# Sequence changes in a minibinder against Gilvimarinus TusC

The target was the sulfurtransferase complex subunit TusC from Gilvimarinus.

Target sequence: MKSILCISRHSPYGNALAREALEAVLAAAAFEQNIALLLMDDGVWQLKDQQQPLAGIQKSVARNLSALEMFGVETVYAHQPSAHQRGLSAQAICIDTVQWLTDDQVRQLISQHDHLLSF

Starting binder sequence: GRREELDRELASAIEIIRDIAERHDEEAAEKLREIIAVLERGPGRPSRTVIAAMFRALLRIFRRRR

Here is the predicted structure of the unmutated complex.
């Protein structure tokens, strides 16, 4: 079975790209595909723990991100420099399944997968 | 270049959806296979929006079967 890496680079604000990427990951995982998720660039904002009620696209992203483990996606990869550059604290994130990656580790992760999807 | 990278990603997405459709749910999977056949015969490449809609449809199929 070929391995798939989905790279999500967009914040949950302003458009549907983050939601679409998460729905692709959930769909593939639900149908037993070997899929993993990497958040980088503005996509790391999807991890931010929100204290206010969420609405619309943001609510969908938070719900789907929390559901990943149930669908068998046990780890969410995240690019540490992207989060550092944006001031996102590792203690202020909404899930506990994140594995933070350096630039070299991202390069290794990409090389380990047969297919890339980028939303 | 960038166009070639996008083309590879779209082709990978179609391959993934096709693989799922061939292995699961005969009725709903048949509809997705028909959509894929139409897209492959047409000029150009399917948009990212179409691909996203197809994954969303798969997810709805999964949720209905539970």
């Amino acid at each position: 079975m070929k391995s798939i890496l989905c790279i999500s680079r967009h914040s949950p604000y302003g458009n549907a790209l983050a939601r679409e990427a998460l729905e692709a990951v959930l769909a593939a995982a639900a149908f037993e595909q070997n899929i993993a998720l990497l958040l980088m660039d503005d996509g790391v904002w999807q991890l931010k723990d929100q204290q206010q009620p969420l609405a619309g696209i943001q609510k969908s992203v938070a719900r789907n991100l929390s559901a990943l483990e149930m669908f068998g996606v046990e780890t969410v990869y995240a690019h540490q420099p992207s989060a550092h550059q944006r001031g996102l604290s590792a203690q202020a994130i909404c899930i506990d399944t994140v594995q933070w990656l350096t630039d070299d580790q991202v390069r290794q992760l990409i090389s380990q997968h047969d297919h890339l999807l980028s939303f | 270049g960038r166009r070639e990278e996008l083309d590879r990603e779209l082709a990978s997405a179609i391959e993934i959806i096709r693989d799922i459709a061939e292995r699961h749910d005969e009725e709903a999977a048949e509809k997705l296979r028909e959509i894929i056949a139409v897209l492959e015969r047409g000029p150009g490449r399917p948009s990212r929006t179409v691909i996203a809609a197809m994954f969303r449809a798969l997810l709805r199929i999964f949720r209905r079967r539970r």

All structures and binding outcomes described here were computed by a prediction model, and none was measured experimentally.

## E15L + R56A

Computed binding went down with E15L + R56A. Binder E15, in helix 1, had formed a salt bridge with target K2, while R56, in helix 3, had paired with target E23 despite the like charge of R19 nearby. The new leucine only grazed target H115, the alanine hardly reached E23, and binder I61 lost contact with target F31. Removing the salt bridges probably explained the decline, although neither change was tested alone. The parent sequence was kept.

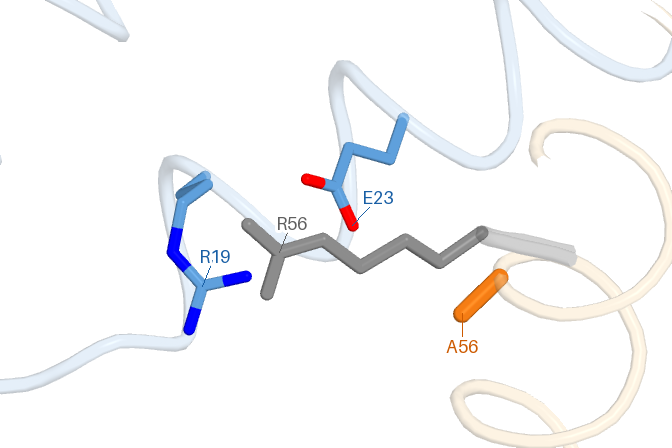
R56A, with the old side chain in gray, the new one in orange, and target R19 and E23 in blue. These views use one predicted model apiece and draw its polar contacts as dashes; the text counts only contacts that most of the models share.

## R48S + F62L

Predicted affinity was far lower after R48S + F62L, and the binder could no longer be placed reliably. In helix 3 of the parent sequence, R48 had rested against target F119, and F62 against A30, F31 and F71. Both replacements were smaller and may have covered these nonpolar surfaces poorly, but their effects could not be separated. Both were discarded.

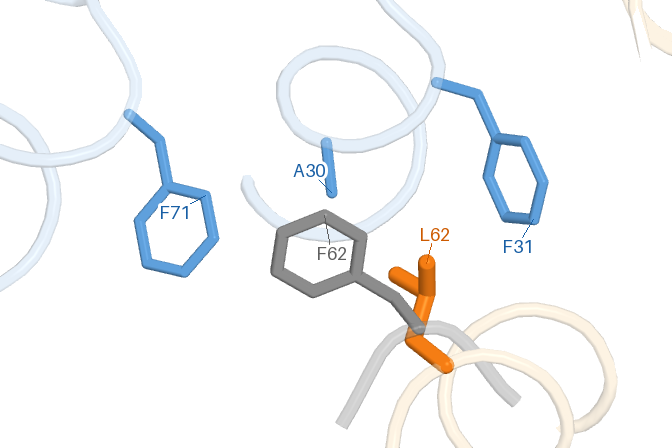
F62L beside target A30, F31 and F71.

## F55D

With F55D, computed binding went down sharply. The phenylalanine in binder helix 3 had lain over A24 and A27 of a target helix, whereas the variant had no dependable bound position. Alanines leave room for a large ring and offer nothing to offset a buried charge, which likely made aspartate a poor fit. F55 was retained.

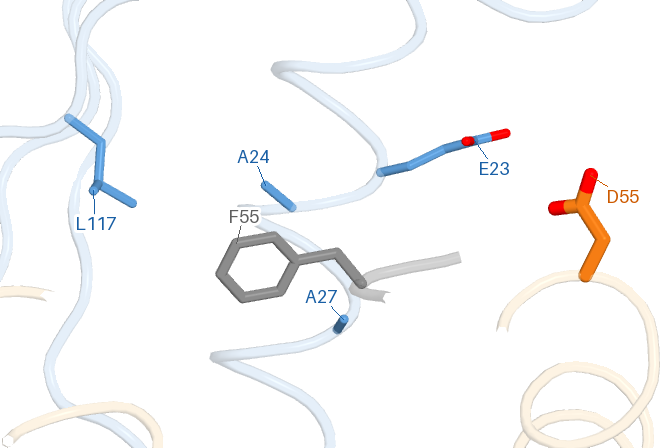
F55D laid onto the parent pose, with target E23, A24, A27 and L117.

## I16R

The I16R step gave much lower predicted affinity and was rejected. From binder helix 1, I16 had contacted I4 and L117 on the target's strands. No convincing complex emerged with arginine, presumably because its long, charged side chain could not be accommodated at this hydrophobic site.

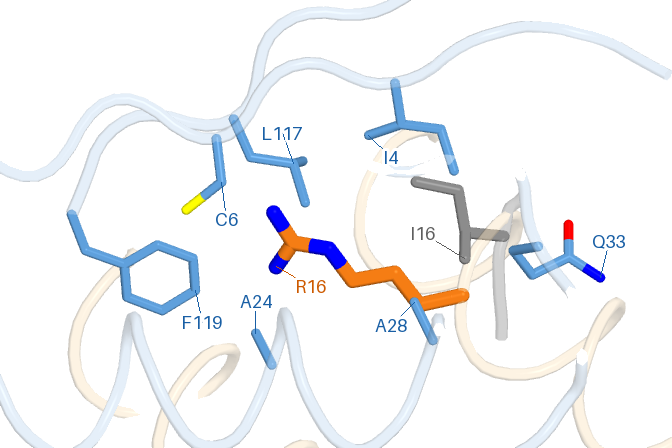
I16R superimposed on the parent pose, among target residues including I4, Q33, L117 and F119.

## L58F

Computed binding went down steeply for L58F. The leucine in binder helix 3 had leaned on target F31, and its replacement left the binder's placement uncertain. Since phenylalanine is also hydrophobic, its greater bulk or rigid shape was the likelier problem. The parent sequence stayed as it was.

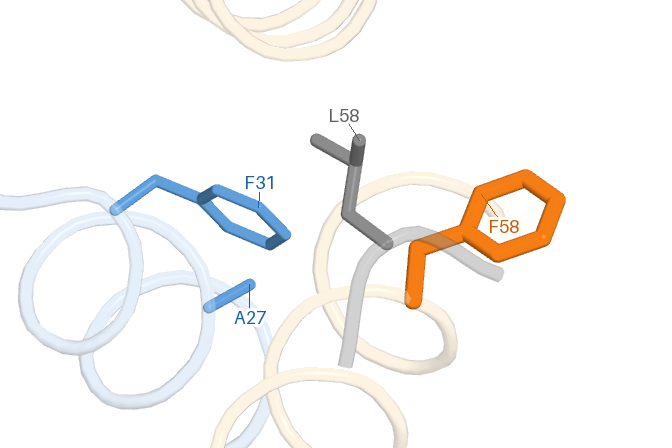
L58F overlaid on the parent pose, next to target A27 and F31.

## R48Q

Predicted affinity was higher with R48Q, and this variant became the parent sequence. Where the binder's arginine had lain against target F119, glutamine formed a hydrogen bond to the backbone of target S118. Its neutral amide can both donate and accept hydrogen bonds, which plausibly suited the accessible backbone of this terminal strand.

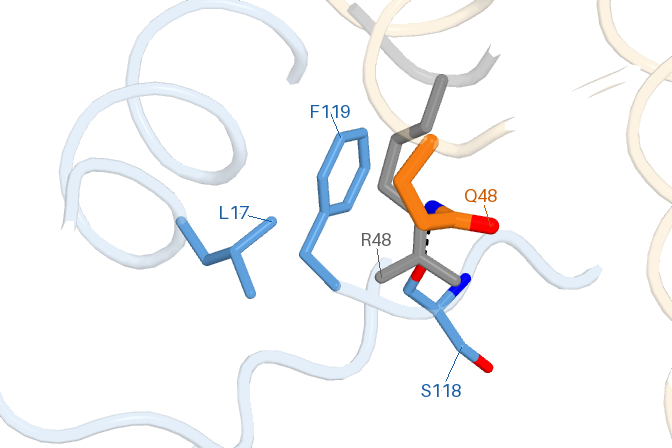
R48Q with target L17, S118 and F119.

## H24Q

Computed binding went up after H24Q. This residue lay in a binder loop and touched target F31 as either histidine or glutamine, so the contacts did not explain the gain. The change was carried forward alongside R48Q.

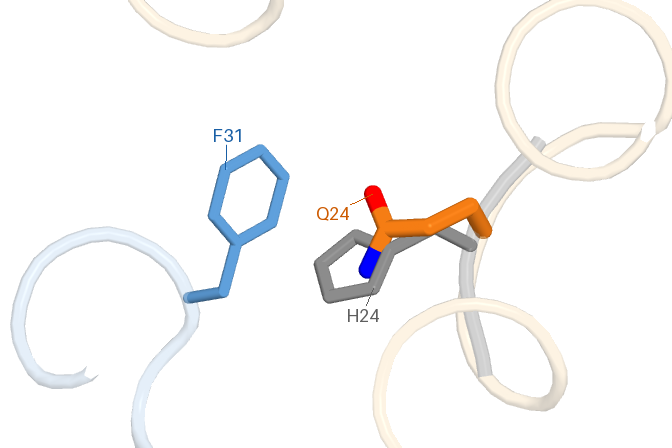
H24Q next to target F31.

## A28V + T49E

The combination A28V + T49E gave higher predicted affinity, and both changes joined the parent sequence. Neither binder position 28, in helix 2, nor position 49, in helix 3, made a persistent target contact before or after. An indirect effect on the binder's fold or charge was possible, but the contacts offered no explanation, and neither change could be credited individually.

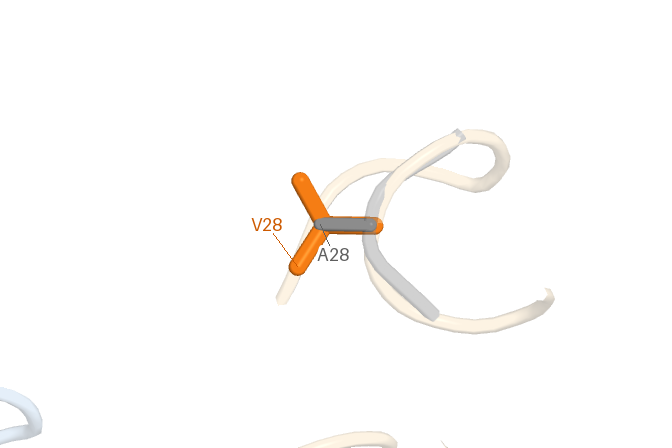
A28V, with no target residue near enough to be drawn.

## E9Q

E9Q left computed binding about the same and was not adopted. In binder helix 1, E9 had lain along target L116, L117 and S118 and hydrogen-bonded to the S118 backbone. Glutamine preserved all of this except the L116 contact, suggesting that the negative charge was dispensable as long as the hydrogen bond remained.

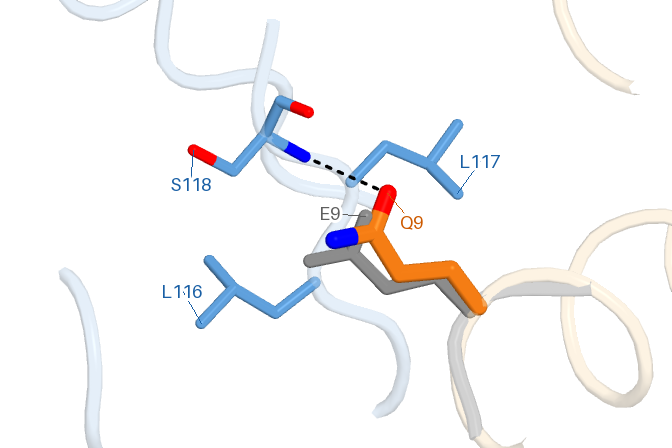
E9Q alongside target L116, L117 and S118.

## E9K + Q48V

For E9K + Q48V, predicted affinity was far lower, and no reliable binding arrangement was found. Binder E9 and Q48 had both hydrogen-bonded to the backbone of target S118, and Q48 by now also touched target L17 and F119. Lysine's side chain cannot accept a hydrogen bond and valine's cannot form any, so either change might have loosened the hold on this strand. Neither was kept.

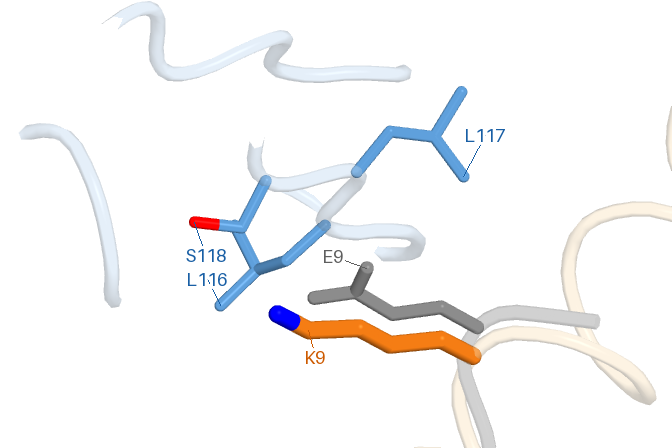
E9K placed on the parent pose, with target L116, L117 and S118.

## A53G

Predicted affinity was essentially unchanged by A53G. Neither residue at this position in binder helix 3 engaged the target consistently. Glycine often destabilizes helices, but no such cost was evident in the outcome. The parent sequence retained alanine.

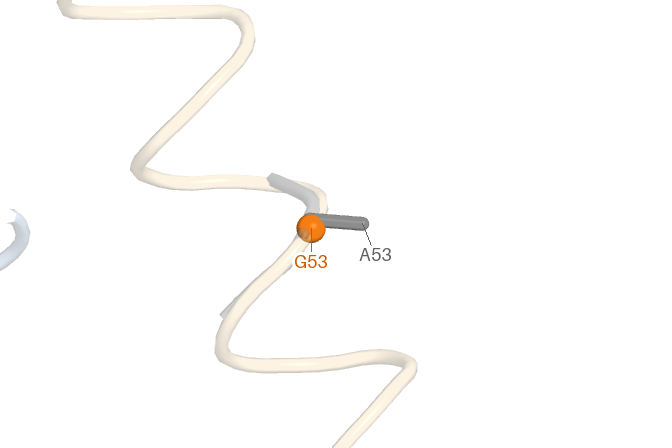
A53G, with no target residue within drawing range.

## R45H + F62R

Following R45H + F62R, computed binding went down, and the pair was dropped. Binder loop position 45 had no lasting target contact in either form. R62 still lay against target A30 and F31 and added a hydrogen bond to the A30 backbone, but it lacked the phenylalanine's contact with F71. Binder E9 also lost touch with target L116. Poorer coverage of the aromatic patch was a reasonable explanation, though a contribution from R45H could not be excluded.

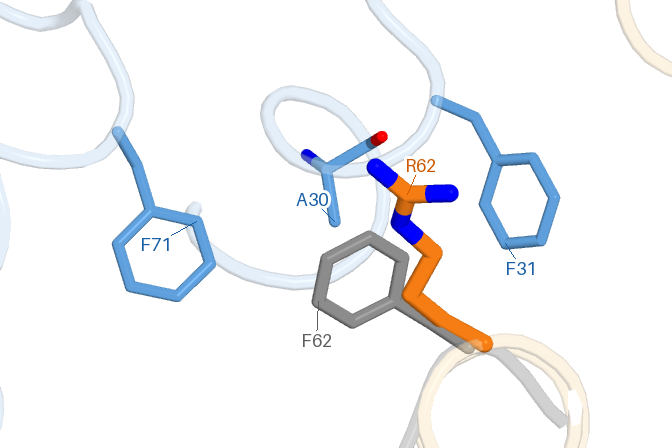
F62R with target A30, F31 and F71.

## L59V

L59V resulted in much lower predicted affinity. From binder helix 3, leucine had spanned target E23, L26 and A27, whereas valine reached only A27. Binder F55 also lost its contact with A27, and R56 lost both its salt bridge to target E23 and its proximity to R19. The shorter, β-branched side chain appeared to disturb how this stretch of helix sat on the target. L59 stayed.

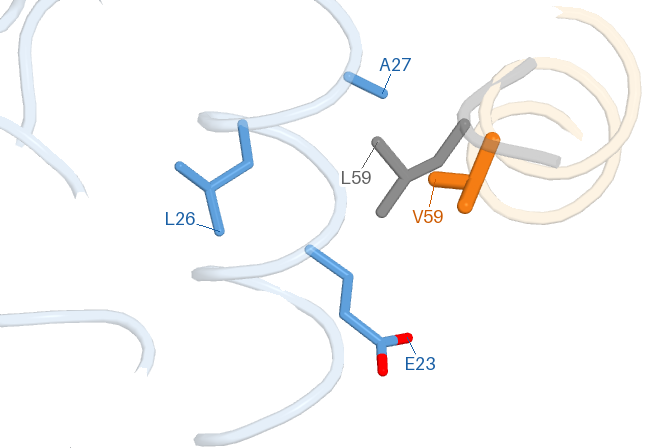
L59V near target E23, L26 and A27.

## F62Y

Computed binding held roughly level with F62Y, so the parent sequence was kept. The binder's tyrosine met target A30, F31 and F71 just as phenylalanine had. The shared aromatic ring apparently sufficed for this patch, and the added hydroxyl brought no clear benefit.

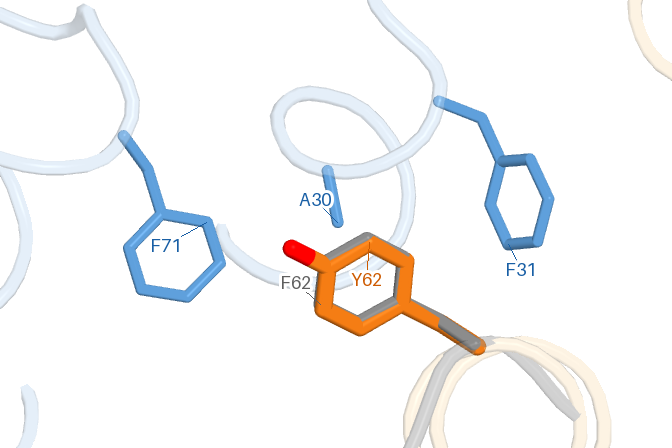
F62Y beside target A30, F31 and F71.

## F55I

After F55I, computed binding went down by a wide margin, and the change was rejected. Binder F55 had by this stage contacted target L117 as well as A24 and A27, but the isoleucine variant could not be positioned with confidence. Together with F55D, this suggested that hydrophobicity alone was insufficient and that the ring's reach or flat shape mattered.

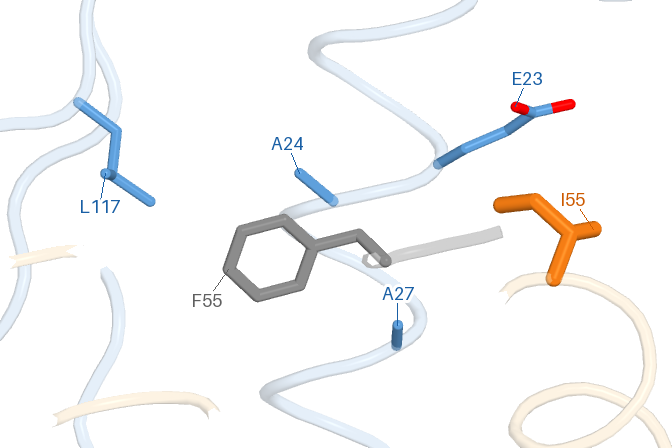
F55I laid over the parent pose, with target E23, A24, A27 and L117.

## E9L

Predicted affinity was far lower with E9L, which yielded no trustworthy complex and was discarded. Leucine's side chain could not reproduce the hydrogen bond from binder E9 to the target S118 backbone. Because glutamine had been tolerated and the lysine-containing variant had not, position 9 seemed to need a hydrogen-bond acceptor.

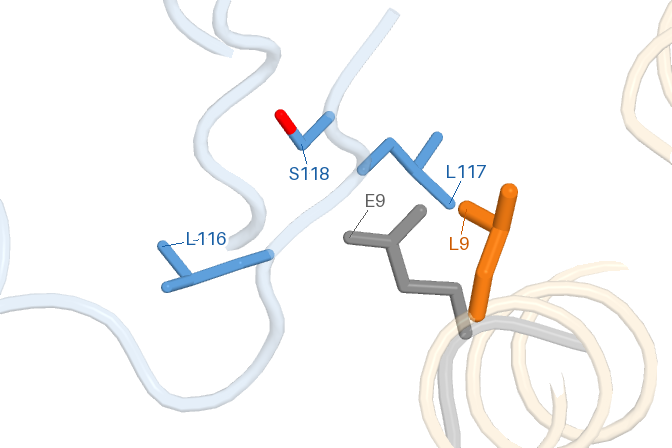
E9L with target L116, L117 and S118.

## R48Q + H24Q + A28V + T49E

The best design carried R48Q + H24Q + A28V + T49E. Its predicted affinity was far higher than that of the starting binder, and its interface was modelled with confidence.

Final binder sequence: GRREELDRELASAIEIIRDIAERQDEEVAEKLREIIAVLERGPGRPSQEVIAAMFRALLRIFRRRR

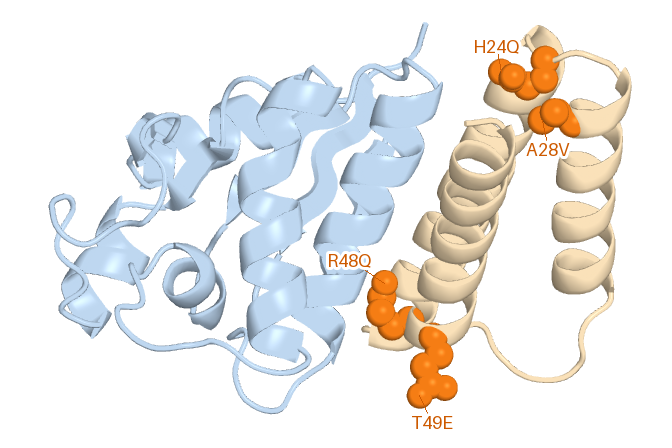
The whole final complex, with the target in pale blue, the binder in pale orange, and side chains that differ from the start as orange spheres.

## What the predictions favored

The predictions favored a closely fitted hydrophobic center. This meant phenylalanine at binder position 55 over target A24, A27 and L117, leucines at 58 and 59 along the target helix between E23 and F31, and isoleucine at 16 against target I4. Either phenylalanine or tyrosine served at 62, facing target A30, F31 and F71. Binder I20 and Q24 also bordered F31, with glutamine preferred to histidine at 24.

Around this center, the models favored polar side chains that could hydrogen-bond to the target S118 backbone: glutamate or glutamine at 9, and glutamine at 48. The best design also kept salt bridges from binder E15 to target K2 and from binder R56 to target E20 and E23, plus a hydrogen bond to target H115 from binder S12, which was never varied. V28 and E49 were favored as a pair, without evident target contacts.

The predictions argued against aspartate or isoleucine at 55, arginine at 16, phenylalanine at 58, valine at 59 and leucine at 9. Evidence against removing the charges at 15 and 56, shrinking position 48 to serine or valine, or losing the ring at 62 came only from paired changes. At the center of this interface, even exchanging one hydrophobic side chain for another of different size or shape could sharply lower predicted affinity.